Q: The target is a bacterial DUF433 domain-containing protein: MNNNWQNLISINPDIRFGKPTITGTRICVSDILSWLSIGMSFEEIIEDFPELNKEHILAALAFAANRENITKIIAA

The starting design is a 94-residue minibinder: DSAEEFAAFVKDFFAQQGLPPPNEFADRLIDAIVRYVMDGSRETFAAFREAWAEFRENSDDLSEEYREAMTEIALIVAAGYRARFGGDDEELLQ

A model of the two together, with the target as the first chain:
């Protein structure tokens, strides 16, 4: 399956002051990381925010791990 | 198996950034992380802890960037576990 991560995370200056967000939403990557760090499961997050899927949540984790490189690619 | 599919997604995501799992311990750690995040049980967390310990023991010759990436993910996972279940697993990521 060919998943393009650029379809998952976007930087738009008109959305959340240009913070990285899940594409098509106003949900920041940092919001997802916070929810995970306070103990929310995938299912709990998706129940509260049904526009999210498991790929979004996993992409947010990977963003935390490689923030500089991913930001460069998104901004290009 | 859904977890297997999502682990492959994560590995492909890193590989596209020039960071494929460099050895079997990184590969198994990613599998364990995905399984814990999807399941959220004490059992899958215990498997994650073992995979992390093995990765740490076998990562000295890996790039600093890769070690930092995996550490940052592991810190998020461990924080979520402590928030959900409590506990004194402070040595977990030392």
């Amino acid at each position: 399956m060919n998943n393009n991560w650029q379809n998952l995370i976007s930087i738009n200056p008109d959305i959340r002051f240009g913070k990285p967000t899940i594409t098509g939403t106003r949900i920041c990557v940092s919001d997802i990381l916070s929810w995970l760090s306070i103990g929310m499961s995938f299912e709990e997050i998706i129940e509260d925010f049904p526009e999210l899927n498991k790929e979004h949540i996993l992409a947010a984790l990977a963003f935390a791990a490689n923030r500089e490189n991913i930001t460069k690619i998104i901004a290009a | 198996d859904s977890a297997e599919e999502f682990a492959a997604f994560v590995k492909d995501f890193f590989a596209q950034q020039g960071l494929p799992p460099p050895n079997e311990f990184a590969d198994r750690l990613i599998d364990a992380i995905v399984r814990y995040v999807m399941d959220g049980s004490r059992e899958t967390f215990a498997a994650f802890r073992e995979a992390w310990a093995e990765f740490r023991e076998n990562s000295d010759d890996l790039s600093e960037e890769y070690r930092e990436a995996m550490t940052e993910i592991a810190l998020i996972v461990a924080a979520g576990y402590r928030a959900r279940f409590g506990g004194d697993d402070e040595e977990l990521l030392q």

How does it sit on the target?

A: In binder helix 1, Phe6, Phe9 and Val10 gather around target Leu58, and Phe13 meets target Trp5. Binder helix 2 covers target Phe42, while helix 4 runs from target Ala65 past Leu61 to Ser37 and Gly39. All structures and effects here are a model's predictions, plausible but unconfirmed by experiment. Residues are the binder's unless marked as the target's.

Q: What happens with glutamine in place of both Phe9 and Phe13, phenylalanine in place of Ile73 and leucine in place of Arg84?

A: The original phenylalanines cover target Leu58 and Trp5, Ile73 meets target Ala65, and Arg84 hydrogen-bonds to target Gly39. Computed binding goes down sharply. No reliable arrangement emerges, though lost nonpolar contact is a plausible cause.

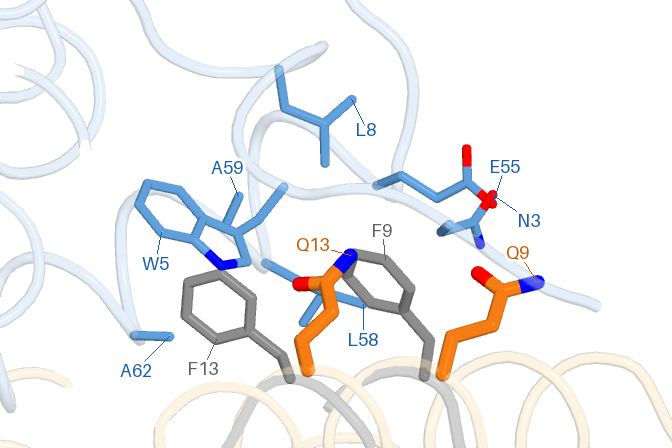
Glutamine in place of Phe9 and Phe13, overlaid on the earlier pose near target Trp5 and Leu58, with old side chains gray, new ones orange and target residues blue. Only one of the repeated predictions is pictured each time, with dashes for its possible hydrogen bonds; a bond that most other predictions lack is treated as absent in the text.

Q: And tyrosine in place of Leu19 and Ile76, valine in place of Ala83 and methionine in place of Arg84?

A: In order, the originals graze target Asn66 and contact target Leu61, Ile38 and Gly39. This mutant is predicted to destabilize the complex greatly. Its placement is uncertain; larger side chains may crowd helix 4.

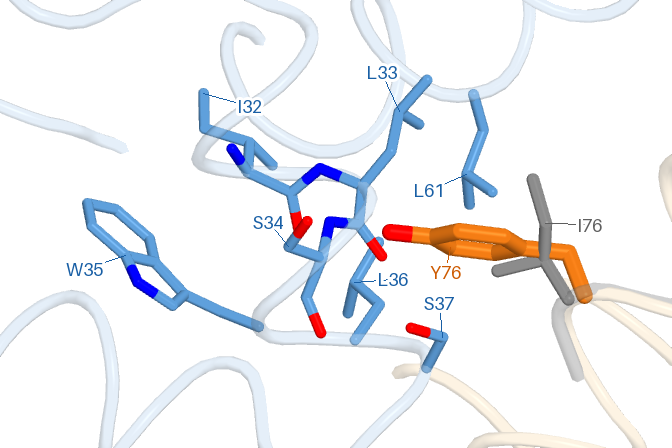
Tyrosine in place of Ile76, overlaid on the earlier pose near target Leu36 and Leu61.

Q: What about glutamate in place of Phe13, Ala46 and Ala47, with alanine in place of Arg35?

A: Only Phe13 has steady partners, target Trp5, Ala62 and Ile70. Computed binding goes down. Charge in that nonpolar patch may be costly, but there is no dependable structure to confirm it.

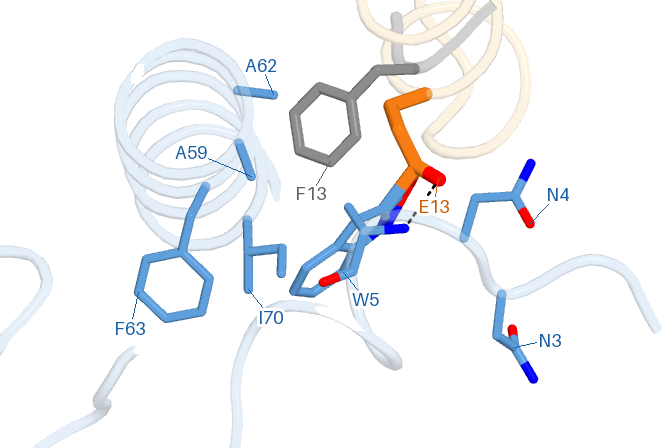
Glutamate in place of Phe13, near target Trp5, Ala62 and Ile70.

Q: Suppose we have leucine in place of Phe6 and Phe14, tyrosine in place of Phe9 and alanine in place of Val34?

A: Phe6 and Phe9 rest on target Leu58, which Val34 brushes, and Phe14 meets target Ala65. The substitutions are predicted to destabilize the complex. With the geometry unresolved, none can be singled out.

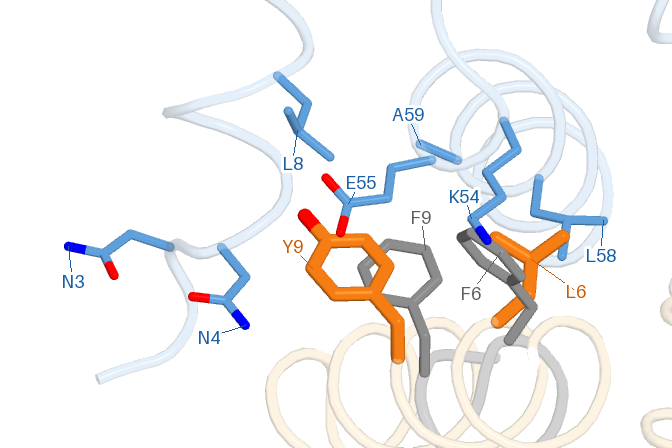
Tyrosine in place of Phe9 and leucine in place of Phe6, near target Glu55 and Leu58.

Q: How about histidine in place of Phe9, alanine in place of Phe13, valine in place of Ala69 and serine in place of Ala79?

A: The rings cover target Leu58 and Trp5, and the original alanines meet target Ala65 and Ser37. Computed binding goes far down. The docking is unclear, but helix 1 probably loses hydrophobic contact.

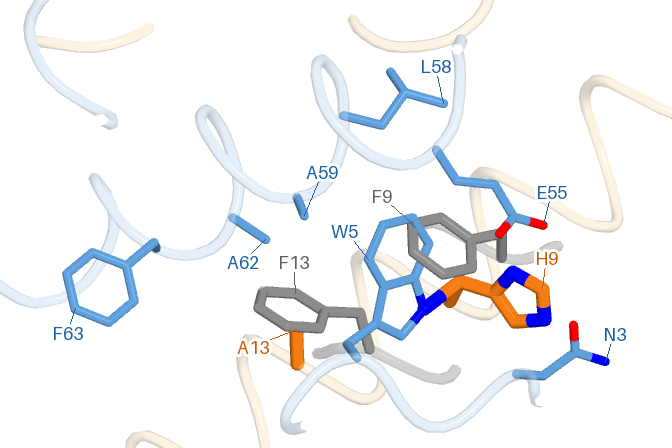
Histidine in place of Phe9 and alanine in place of Phe13, near target Trp5 and Leu58.

Q: What comes of glutamate in place of Val10 and Ile76, valine in place of Gln17 and arginine in place of Glu72?

A: The originals contact target Leu58, Leu61, Asn69 and Ala64, respectively. The mutant is predicted to destabilize the complex severely. It finds no settled position, perhaps because burying carboxylates against leucines is expensive.

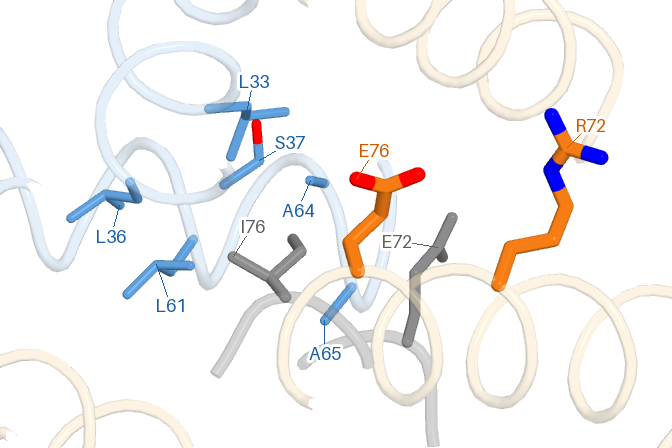
Glutamate in place of Ile76 and arginine in place of Glu72, near target Leu61 and Ala64.

Q: And arginine in place of Phe13, valine in place of Gln16, leucine in place of Ala69 and tyrosine in place of Ile76?

A: Phe13 and, faintly, Gln16 touch target Trp5; Ala69 and Ile76 meet target Ala65 and Leu61. Computed binding goes down steeply. Added charge and bulk may fit poorly, although the structure is uncertain.

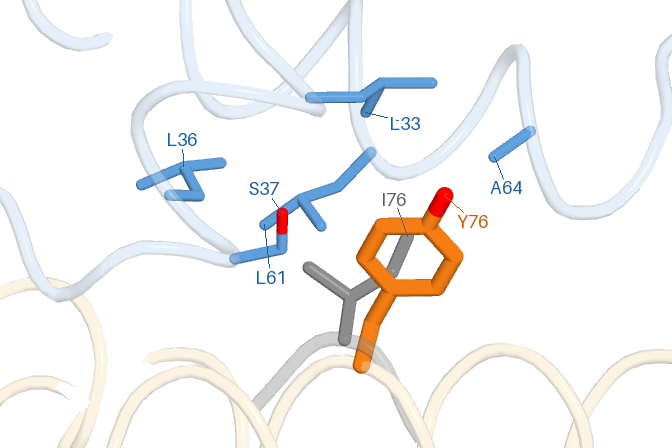
Tyrosine in place of Ile76, overlaid on the earlier pose near target Leu33 and Leu61.

Q: What of valine in place of Phe14, asparagine in place of Gln17, tyrosine in place of Ala69 and leucine in place of Gly80?

A: Phe14 and Ala69 touch target Ala65, Gln17 bonds to target Asn69, and Gly80 shares a backbone hydrogen bond with target Ser37. These changes are predicted to destabilize the complex strongly. No clear fit appears; such a close backbone approach may leave leucine no room.

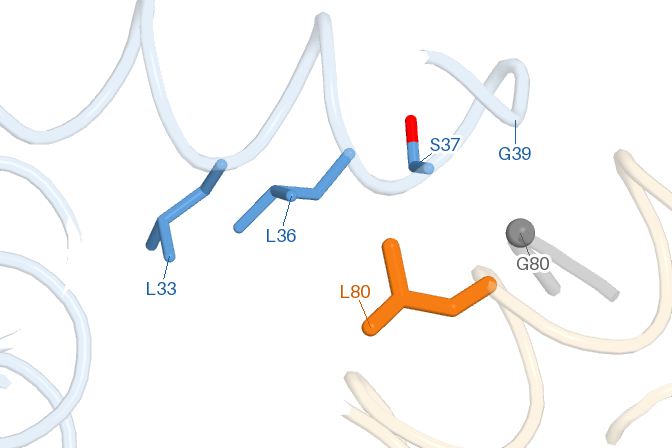
Leucine in place of Gly80, near target Leu36 and Ser37.

Q: How about methionine in place of Phe6, serine in place of Ile76, leucine in place of Ala83 and lysine in place of Arg84?

A: The originals meet target Leu58, Leu61, Ile38 and Gly39, in order. Computed binding goes down heavily, leaving the start as the running best. The new contacts are unknown, but serine may be too small and polar to cover target Leu61.

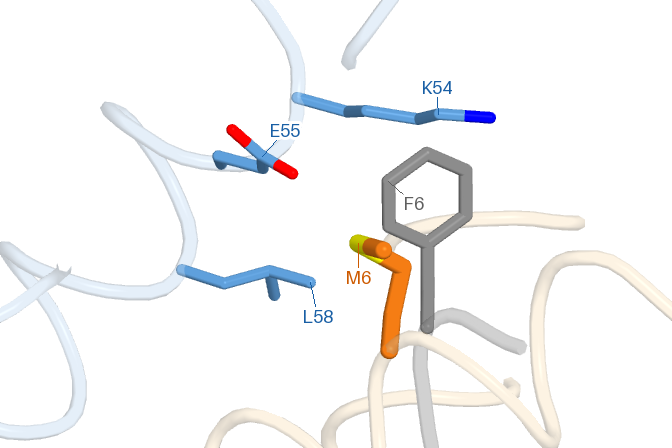
Methionine in place of Phe6, near target Lys54, Glu55 and Leu58.

Q: What happens with serine in place of Asp1, leucine in place of Phe6 and Phe14, and tyrosine in place of Val37?

A: Asp1 has no steady partner, the phenylalanines meet target Leu58 and Ala65, and Val37 touches target Phe42 and Leu61. This mutant is predicted to stabilize the complex greatly, and all four substitutions enter the running best.

Tyr37 additionally reaches target Leu36, Leu14 shifts to target Ala62, Leu6 keeps its predecessor's partners, and Ser1 grazes target Glu55. Both leucines also appear in an earlier, unfavorable mutant, so fuller packing at 37 or removing a negative charge near target Glu55 may matter, though neither is isolated.

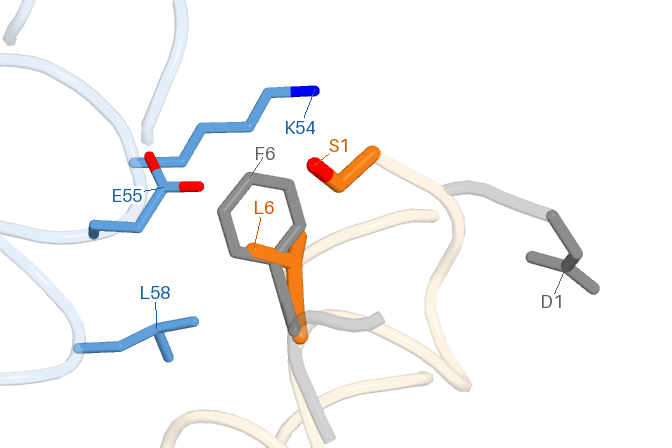
Leucine in place of Phe6 and serine in place of Asp1, near target Lys54, Glu55 and Leu58.

Q: And isoleucine in place of Phe9 and Val10, glutamate in place of Tyr37 and aspartate in place of Glu72?

A: The first two touch target Leu58, Tyr37 covers target Phe42, and Glu72 now forms a salt bridge with target Arg67. Computed binding goes down markedly. The pose is unreliable, but glutamate probably suits the hydrophobic site at 37 badly.

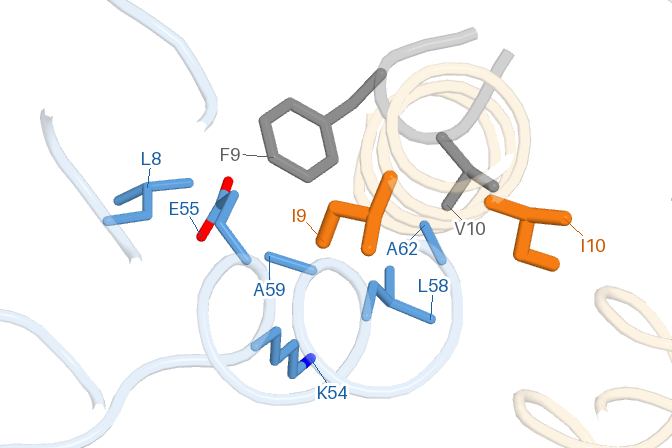
Isoleucine in place of Phe9 and Val10, overlaid on the earlier pose near target Leu8 and Leu58.

Q: What about glutamate in place of Phe13, leucine in place of Tyr37, valine in place of Gly40 and asparagine in place of Asp61?

A: Phe13 lies against target Trp5, Leu8, Ala59 and Ala62, and Tyr37 against target Leu36, Phe42 and Leu61; the others lack steady partners. Computed binding is essentially unchanged, so the running best stands. Glu13 only skims its site and Leu37 keeps just target Phe42, but Val40 gains target Ser41 and Ser1 bonds to target Glu55, possibly compensating.

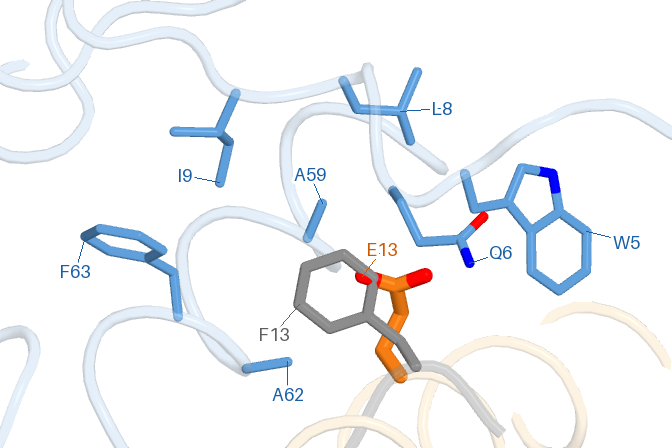
Glutamate in place of Phe13, near target Trp5, Ala59 and Ala62.

Q: Suppose we have serine in place of Gln17 and Ala69, glutamate in place of Leu19 and leucine in place of Tyr37?

A: Their respective partners include target Trp5, Ala65, Asn66 and Phe42. The mutant is predicted to destabilize the complex. The serines hydrogen-bond to target Asn66 and Ala65, which perhaps fails to repay reduced packing at 37 and a new charge at 19.

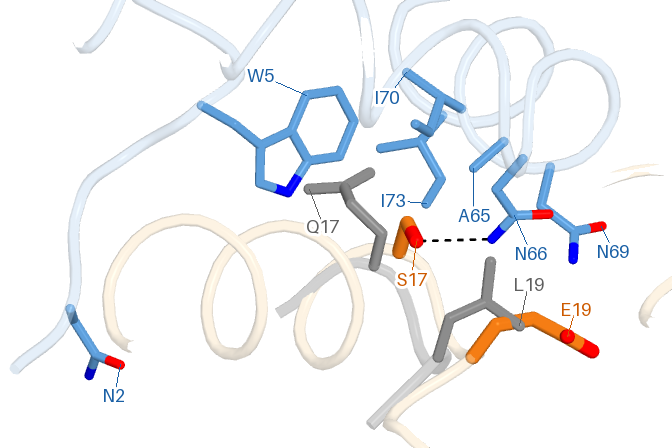
Serine in place of Gln17 and glutamate in place of Leu19, near target Asn66 and Ile70.

Q: What of serine in place of Phe13 and Gly80, methionine in place of Glu72 and glutamate in place of Arg84?

A: Phe13 covers target Trp5, Gly80 bonds to target Ser37, and Glu72 and Arg84 pair with target Arg67 and Glu44. Computed binding goes down a long way. Without a trustworthy structure, lost salt bridges and repulsion from target Glu44 are only suspects.

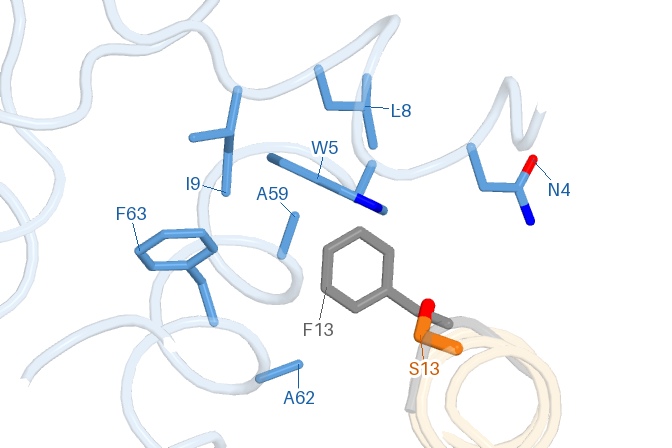
Serine in place of Phe13, overlaid on the earlier pose near target Trp5 and Leu8.

Q: How about phenylalanine in place of Val10, leucine in place of Phe13 and Tyr37, and valine in place of Gly40?

A: Val10 touches only target Leu58, Phe13 and Tyr37 cover target Trp5 and Phe42, and Gly40 has no lasting contact. Computed binding goes up, making this mutant the running best.

Phe10 spans target Leu58, Leu61 and Ala62. Leu13 keeps the old packing and adds a backbone hydrogen bond to target Trp5, Leu37 bonds backbone to backbone with target Phe42, and Val40 meets target Ser41. Since Leu37 and Val40 also occur in the neutral mutant, the gain plausibly reflects a better hydrophobic fit at 10 and 13 together.

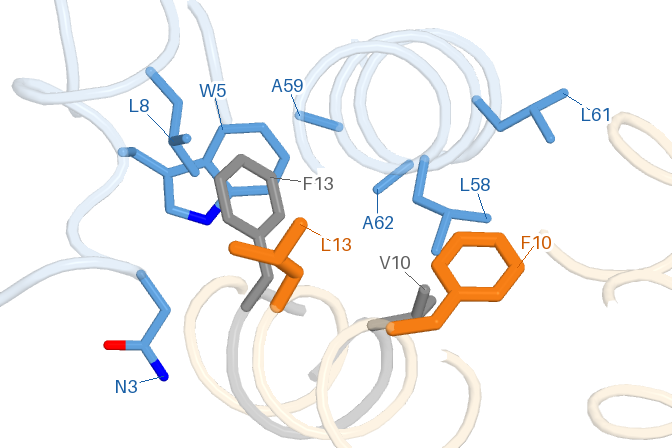
Leucine in place of Phe13 and phenylalanine in place of Val10, near target Trp5, Leu58 and Leu61.

Q: And threonine in place of Gln17, leucine in place of Ala46, and serine in place of Ala69 and Ala79?

A: Gln17 contacts target Asn66, Asn69 and Ile70, Ala46 has no partner, and the other alanines meet target Ala65 and Ser37. Computed binding stays about level, and nothing is carried forward. Thr17 bonds to target Asn66 and both serines to the target backbone, perhaps merely replacing bonds to water.

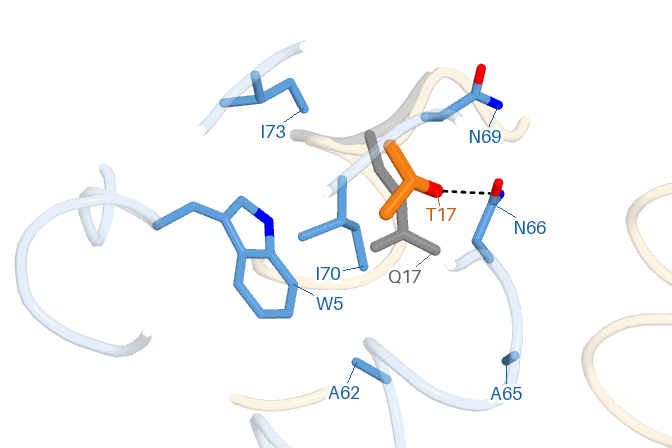
Threonine in place of Gln17, near target Trp5, Asn66 and Ile70.

Q: What comes of threonine in place of Gln17, glutamate in place of Met38, proline in place of Val40 and serine in place of Ala79?

A: The originals touch target Asn66, Phe42, Ser41 and Ser37, respectively. Predicted stability hardly moves, and the running best stays. Thr17 and Ser79 form hydrogen bonds again, and Pro40 keeps target Ser41. Glu38 gains a salt bridge to target Lys54 but sits near target Glu43, so attraction and repulsion may cancel.

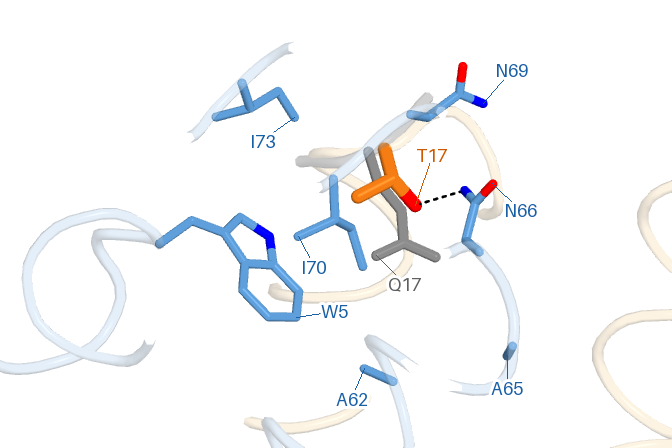
Threonine in place of Gln17, near target Asn66, Asn69 and Ile70.

Q: What about lysine in place of Val34, proline in place of Glu72, serine in place of Gly80 and glutamine in place of Arg84?

A: Val34 and Glu72 lightly touch target Phe42 and Ala65, Gly80 bonds to target Ser37, and Arg84 holds target Gly39 and Glu44. The mutant is predicted to destabilize the complex substantially. Its placement is doubtful; proline may disrupt helix 4, and glutamine cannot keep the salt bridge.

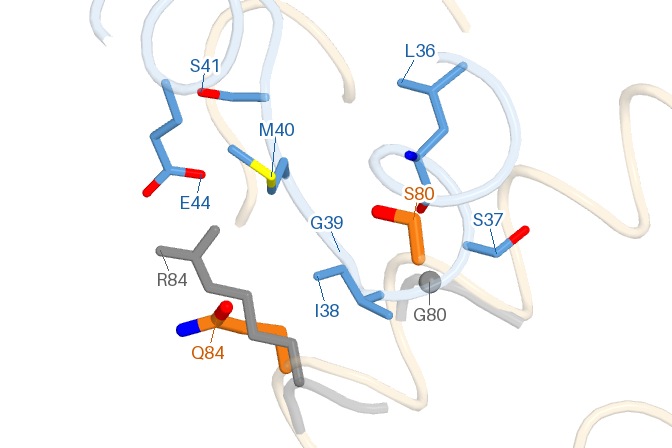
Glutamine in place of Arg84 and serine in place of Gly80, overlaid on the earlier pose near target Ser37, Gly39 and Glu44.

Q: Which design is best overall?

A: The one carrying Ser1, Leu6, Phe10, Leu13, Leu14, Leu37 and Val40, with computed binding far above the start's: SSAEELAAFFKDLLAQQGLPPPNEFADRLIDAIVRYLMDVSRETFAAFREAWAEFRENSDDLSEEYREAMTEIALIVAAGYRARFGGDDEELLQ

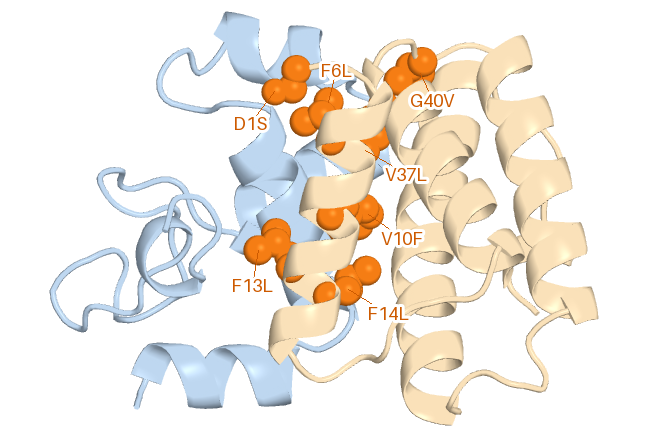
The whole final complex, with the target pale blue, the binder pale orange and side chains that differ from the start as orange spheres.

Q: What does this target want from a binder?

A: The predictions favor hydrophobic side chains at 6, 9, 10, 13 and 14 over target Trp5, Leu58, Leu61 and Ala62, with phenylalanine at 9 and 10 and leucine at the others. They also favor leucine or tyrosine at 37 against target Phe42, and valine or proline at 40 beside target Ser41. On helix 4, they favor keeping Ile76 on target Leu61, tiny Gly80 against target Ser37, and Arg84 reaching target Gly39 and Glu44.

Every mutant replacing Phe9, Ile76, Gly80 or Arg84 has lower computed binding, although the substitutions come in groups, so individual blame is uncertain. Extra hydrogen bonds from 17, 69 and 79 bring no evident gain. The predictions argue against charge at 10, 37 or 76, and against bulky side chains at 69 or 80, where helix 4 lies close to the target.